The target is a bacterial YbjN domain-containing protein. Its site is a largely helical surface where hydrophobic side chains lie among charged ones.

Target sequence: MDSVRAQFEQLIDGSASEHNWVREEGHLVVSLPQGRRQQVDVEYFDHDGLPMVRFHTRIGSTRQIRSERLVFALELNWTLPHGAMAVHAETLAIVETMALAGARPEKVASVVVFLAEMADRYEKSFFGQDDY

The starting design is an 82-residue minibinder: MSEVEEILERIEELLEEFKEEVDEAPDAALKERFFDVVDLYIEFAIFREDPDVPDEIFDRAKEYYHEFAEAYREEVEERERQ

Predicted starting complex, target first:
Amino acid sequence: MDSVRAQFEQLIDGSASEHNWVREEGHLVVSLPQGRRQQVDVEYFDHDGLPMVRFHTRIGSTRQIRSERLVFALELNWTLPHGAMAVHAETLAIVETMALAGARPEKVASVVVFLAEMADRYEKSFFGQDDY
Amino acid sequence: MSEVEEILERIEELLEEFKEEVDEAPDAALKERFFDVVDLYIEFAIFREDPDVPDEIFDRAKEYYHEFAEAYREEVEERERQ
């Protein structure tokens, strides 16, 4: 666990430097067009002895979204190349899990950026235009 | 032409443009086009809450979006295998 995680953390450091992410404890801050930013959380866990990471990023509160839009989010999941939307603790988020072993920097970066971009667009479309 | 029908037409147009460019476009351009269509389809979902818009319109937009999303996903997967 510790050795594999340490190697993965070095991979994340490299990706953050290459893509100009701000790395903070437990998450990455991804820069998006027009000065927008999206936090992507990094959670490690073990599944049957296999070291895993869960990337997840918040879209918004389920109290602020109509149930029809939550069903719509589930429909979109089928078509995404990365990630899936999920509800946890009254929060809509996009989640992707992967094994630490054999992870490639370009794949990890692709996942992180896609999650950040998709969450930002969903938040903007589902919450930001109709909040009042 | 209603606002919903305009959105449907725009989704169809972007799908046809994607089909013409998919083999040659760089990864960043494909992703940008995917997000453009997603933005339109999400905007379309807001109209789904309007009971005056016929279900047939939503069904057609859904068909175009799924065709687009499947084509995009297949191309991404093919490039990742190479």

Every structure and binding effect described here is predicted by computation rather than measured.

The binder's second helix covers target Phe72, Leu76, Phe114, Met118, Tyr122 and Phe126, while its third meets target Thr79 and Pro81. Each round edits the best design so far and is compared with it. Only improvements carry forward.

## Round 1

Q: Do E6R, F34W, F35M and I46L make this binder stickier?

A: No, it is predicted to be less sticky, with no reliable bound structure. Binder Phe34 and Phe35 normally cover target Phe114 and Met118. Reshaping that pair may spoil the fit, though no edit is isolated.

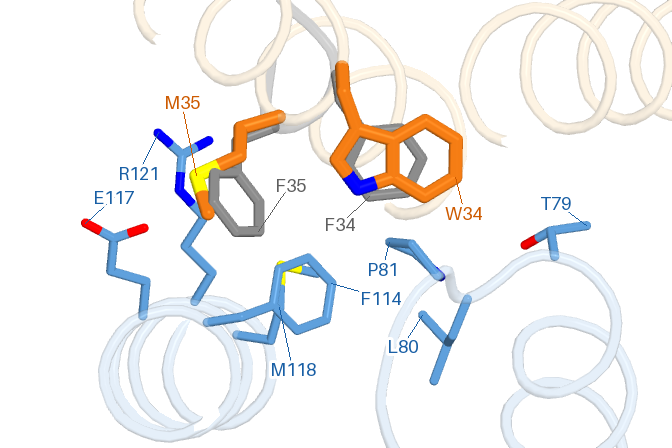
F35M and F34W near target Phe114 and Met118, with old side chains gray, new ones orange and target residues blue. Only one of the repeated predictions is pictured each time, with dashes for its possible hydrogen bonds; some don't hold up in repeat predictions, and the text doesn't count them.

## Round 2

Q: If I42Q were made, would binding suffer?

A: Yes, predicted binding suffers, and the binder's placement becomes uncertain. Its Ile42 nestles against target Tyr122, Ser125 and Phe126, a largely aromatic patch that probably suits a polar amide poorly.

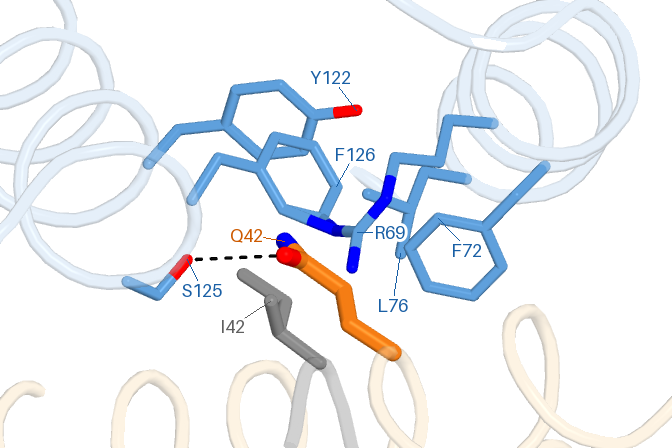
I42Q with target Tyr122, Ser125 and Phe126.

## Round 3

Q: Could F58Y give the binder a tighter hold?

A: No, the modelled hold stays similar. Phe58, in the binder's third helix, makes no lasting contact, and tyrosine only grazes target Glu75.

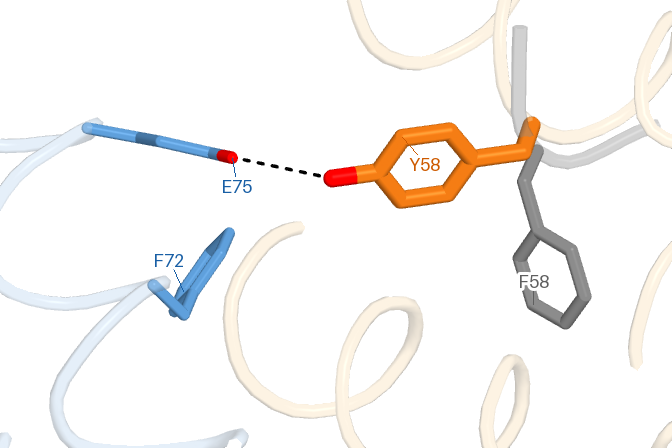
F58Y with target Phe72 and Glu75.

## Round 4

Q: What's the binding outcome of F47L?

A: A predicted improvement, so it is kept. Neither side chain at this second-helix position steadily touches the target, and binder Asp39 stops packing against target Arg121. The contacts don't explain the gain.

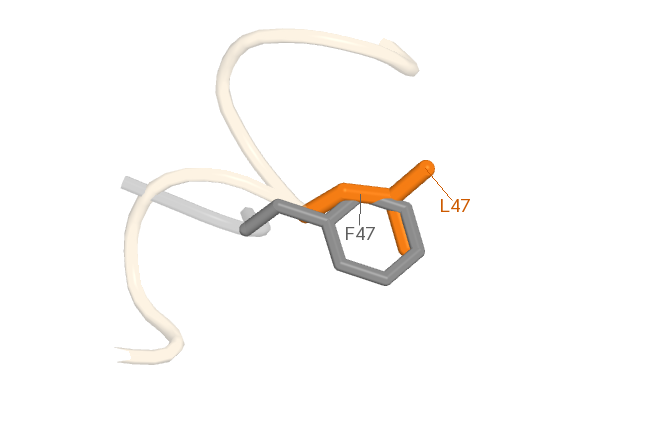
F47L, with no target residue near enough to draw.

## Round 5

Q: Would ordering F35V with R73L give me a better binder?

A: No, a far worse one is predicted, with no dependable placement. Valine probably cannot span target Phe114, Glu117, Met118 and Arg121 as binder Phe35 does. Leucine also cannot reproduce binder Arg73's hydrogen bonds to the backbone of target Trp78 and Thr79. Either edit could matter.

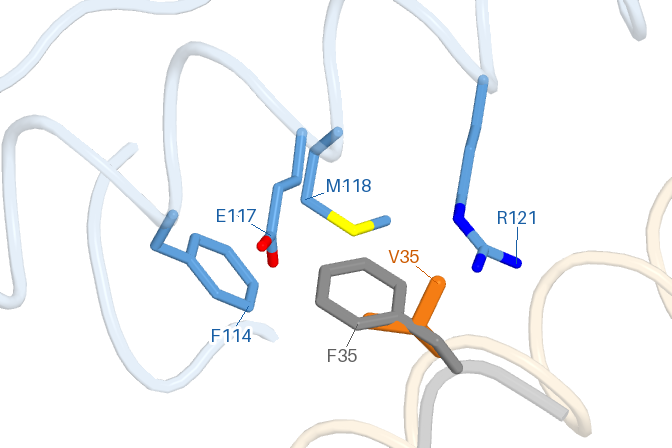
F35V with target Phe114, Glu117, Met118 and Arg121.

## Round 6

Q: Do F34D, Y41R, E49Y and K62R make this binder stickier?

A: No, it is predicted to be far less sticky, and its position is unresolved. Charges replace binder rings that cover target Pro81, Phe114, Phe72 and Leu76, while E49Y removes the acid paired with target Arg69. Each plausibly contributes.

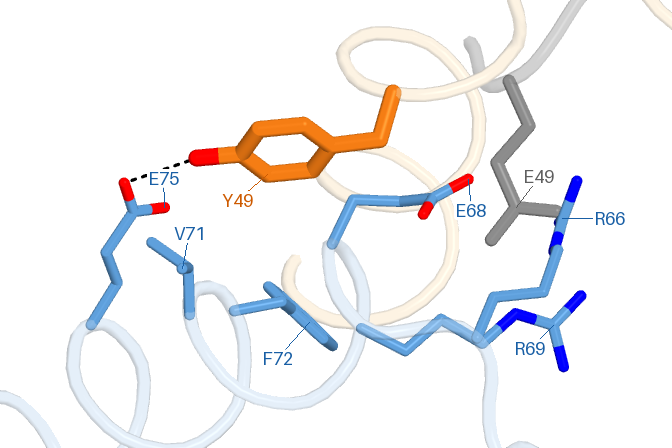
E49Y with target Arg66 and Arg69.

## Round 7

Q: If F34Y, F35M, I46F and Y65F were made, would binding suffer?

A: Yes, computed binding suffers. Binder Tyr34 gains a hydrogen bond to target Thr79, but Y65F removes one. Binder Met35 loses target Phe114 and Glu117, and binder Phe46 trades target Ser125 for Arg69. The blame can't be divided.

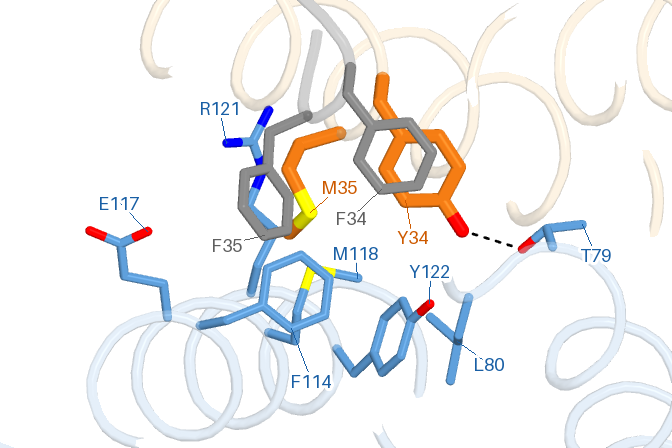
F35M and F34Y with target Thr79, Phe114 and Met118.

## Round 8

Q: Could D39E, I46F, Y65F and R73I tighten the hold?

A: No, a far looser hold is predicted. The binder gains packing against target Arg121, Phe72 and Pro81, but its positions 65 and 73 lose their hydrogen bonds around target Thr79. Losing these together may be costly.

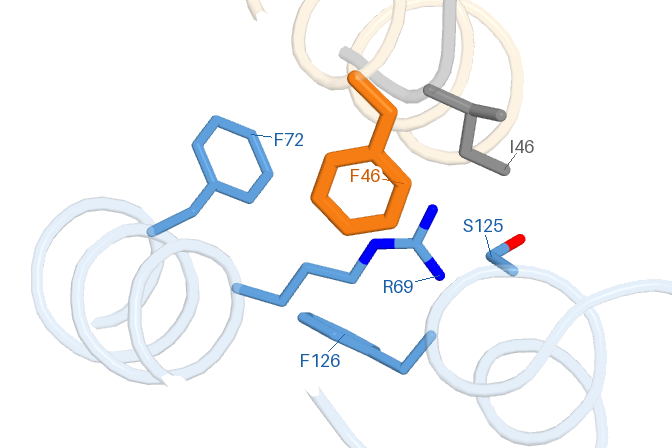
I46F with target Arg69, Phe72 and Phe126.

## Round 9

Q: What's the binding outcome of I46F alone?

A: A predicted reduction. The ring keeps target Phe126 and swaps Ser125 for Arg69, while binder Val38 moves from target Met118 to Tyr122. The added bulk may shift the second helix unfavorably.

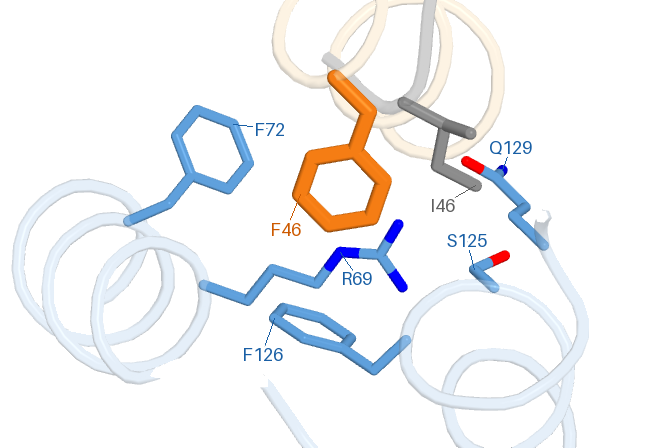
I46F with target Arg69, Ser125 and Phe126.

## Round 10

Q: Would ordering D27E, F35M, H66W and F68L give me a better binder?

A: No, a worse one is expected. Binder positions 27 and 68 stay off the interface, while 35 and 66 keep their packing partners. The contacts offer no clear cause, though flexible methionine may fit less snugly than phenylalanine.

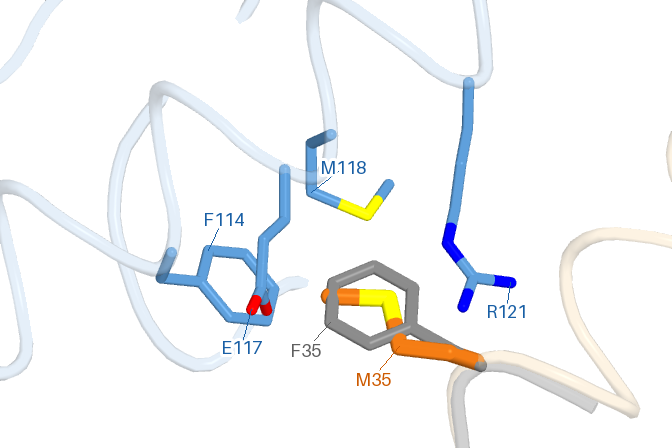
F35M with target Phe114, Met118 and Arg121.

## Round 11

Q: Does Y65A make this binder stickier?

A: No, it is predicted to be far less sticky. Binder Tyr65 rests on target Leu76 and Thr79 and hydrogen-bonds to the latter. Alanine reaches neither, probably leaving a gap beneath the third helix.

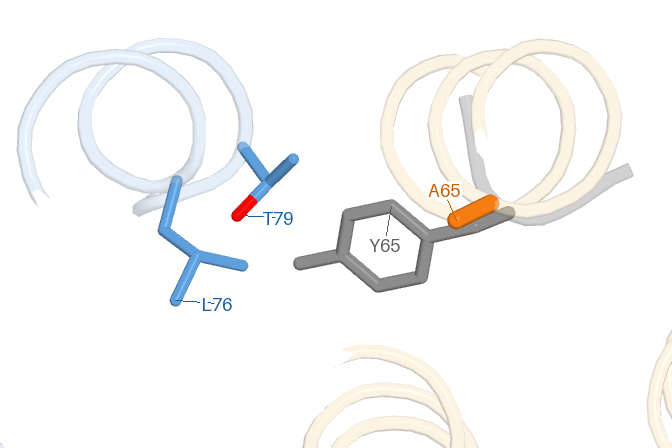
Y65A with target Leu76 and Thr79.

## Round 12

Q: If I42K, A45G, A69V and R73G were made, would binding suffer?

A: Yes, predicted binding suffers badly, and no trustworthy complex emerges. Lysine puts a charge where binder Ile42 meets target Phe72 and Phe126. The glycines may also destabilize the binder's helices, and valine may crowd target Thr79.

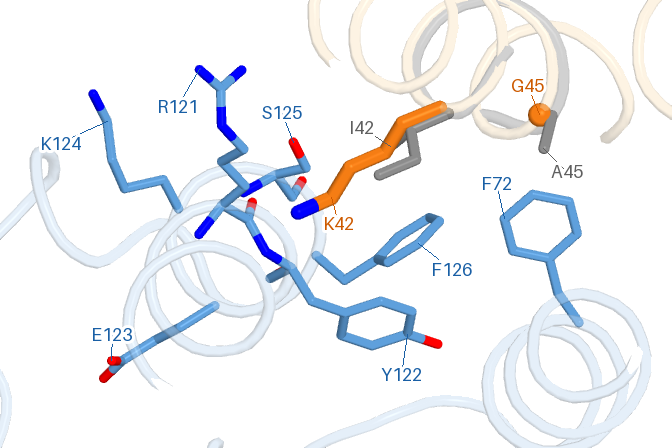
I42K and A45G laid onto the earlier design's pose, with target Phe72 and Phe126.

## Round 13

Q: Could E63A, H66F, A71T and R73I tighten the hold?

A: Yes, the modelled hold is tighter, and all four are kept. Binder Phe66 reaches target Glu75 and Trp78 as well as Thr79, and R73I exchanges hydrogen bonds for packing against target Thr79 and Pro81. Binder positions 63 and 71 make no lasting contact. Broader nonpolar coverage may help, though no single edit can be credited.

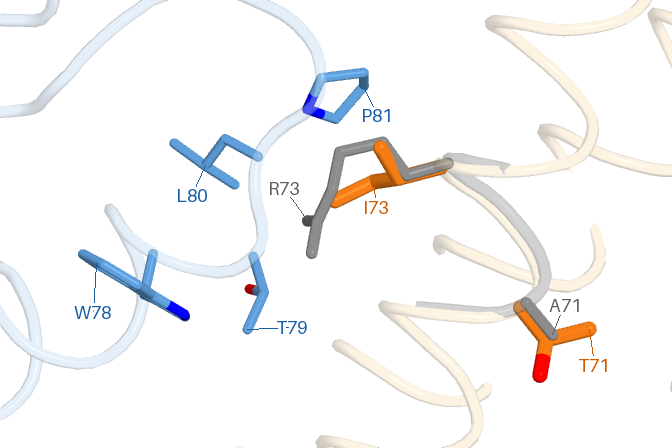
R73I and A71T with target Trp78, Thr79 and Pro81.

## Round 14

Q: What's the binding outcome of D39E with V76L?

A: A predicted reduction. Binder Glu39 keeps the salt bridge to target Arg121, and binder Leu76 newly touches target Pro81. However, binder Tyr41, Lys62 and Phe66 lose contacts with target Glu75, which may outweigh that gain.

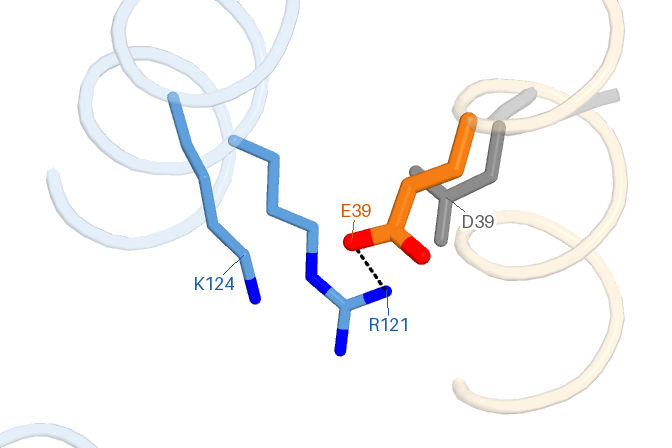
D39E with target Arg121 and Lys124.

## Round 15

Q: Would ordering V38S with I46F give me a better binder?

A: Yes, a better one is predicted, and both are kept. Binder position 38 leaves target Met118 and hydrogen-bonds to Tyr122, while binder Phe46 adds target Arg69 and Phe72 to Phe126. Since I46F alone fares worse in round 9, the small serine or the round 13 edits may help accommodate the ring.

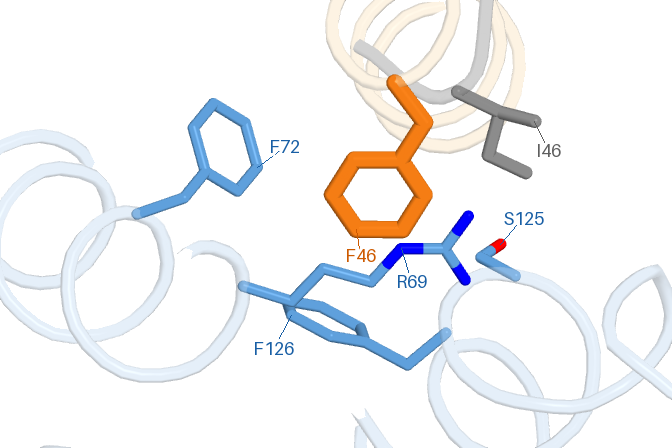
I46F with target Arg69, Phe72 and Phe126.

## Round 16

Q: Does D39E alone make this binder stickier?

A: Yes, it is predicted to be stickier, and the edit is kept. The longer acid gives up a hydrogen bond to target Ser125 but lies along target Arg121, retaining the salt bridge. That packing, absent in round 14, may help here, although it does not rescue round 8.

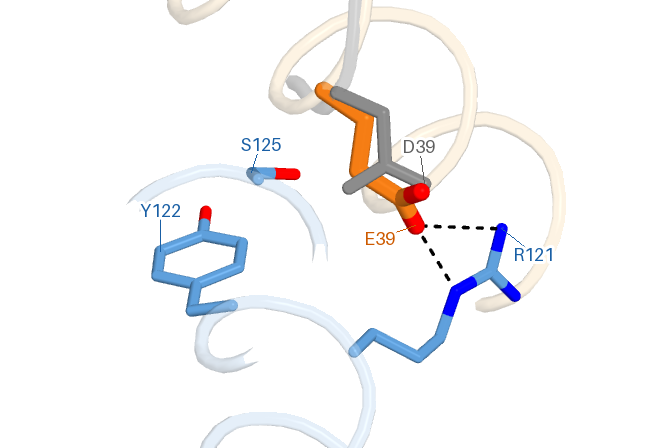
D39E with target Arg121, Tyr122 and Ser125.

## What this target wants

The best design overall carries V38S, D39E, I46F, F47L, E63A, H66F, A71T and R73I, and is predicted to bind far better than the start.

Its sequence: MSEVEEILERIEELLEEFKEEVDEAPDAALKERFFDVSELYIEFAFLREDPDVPDEIFDRAKAYYFEFAETYIEEVEERERQ

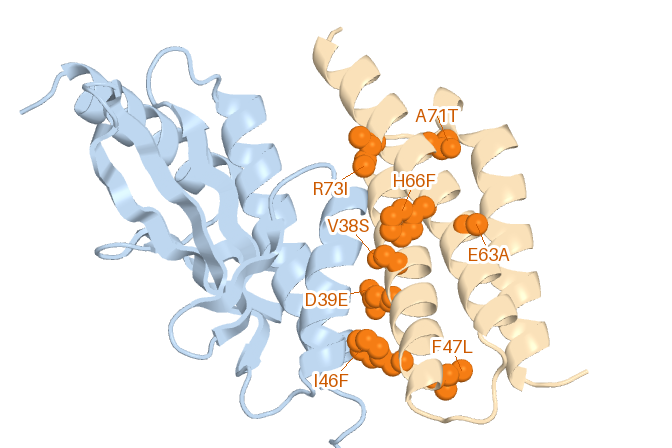
The final complex, with the target pale blue, the binder pale orange and side chains that differ from the start as orange spheres.

On the binder's second helix, the predictions favor hydrophobic Ile42 against the target's aromatic patch and, on evidence from combined edits, rings at 34, 35 and 41. Acids at binder positions 39 and 49 pair with target arginines. On the third helix, they favor Tyr65 beside target Thr79, with nonpolar binder Phe66 and Ile73 extending the coverage toward target Pro81.

Binder Ser38, Phe46 and Glu39 are favored in the final combination, although the last two also appear in poorer variants. Binder Leu47 helps without steady target contact. The predictions argue against polar or charged residues at binder position 42, alanine at 65 and, less certainly, replacing Phe35 or putting charges at 34 and 41.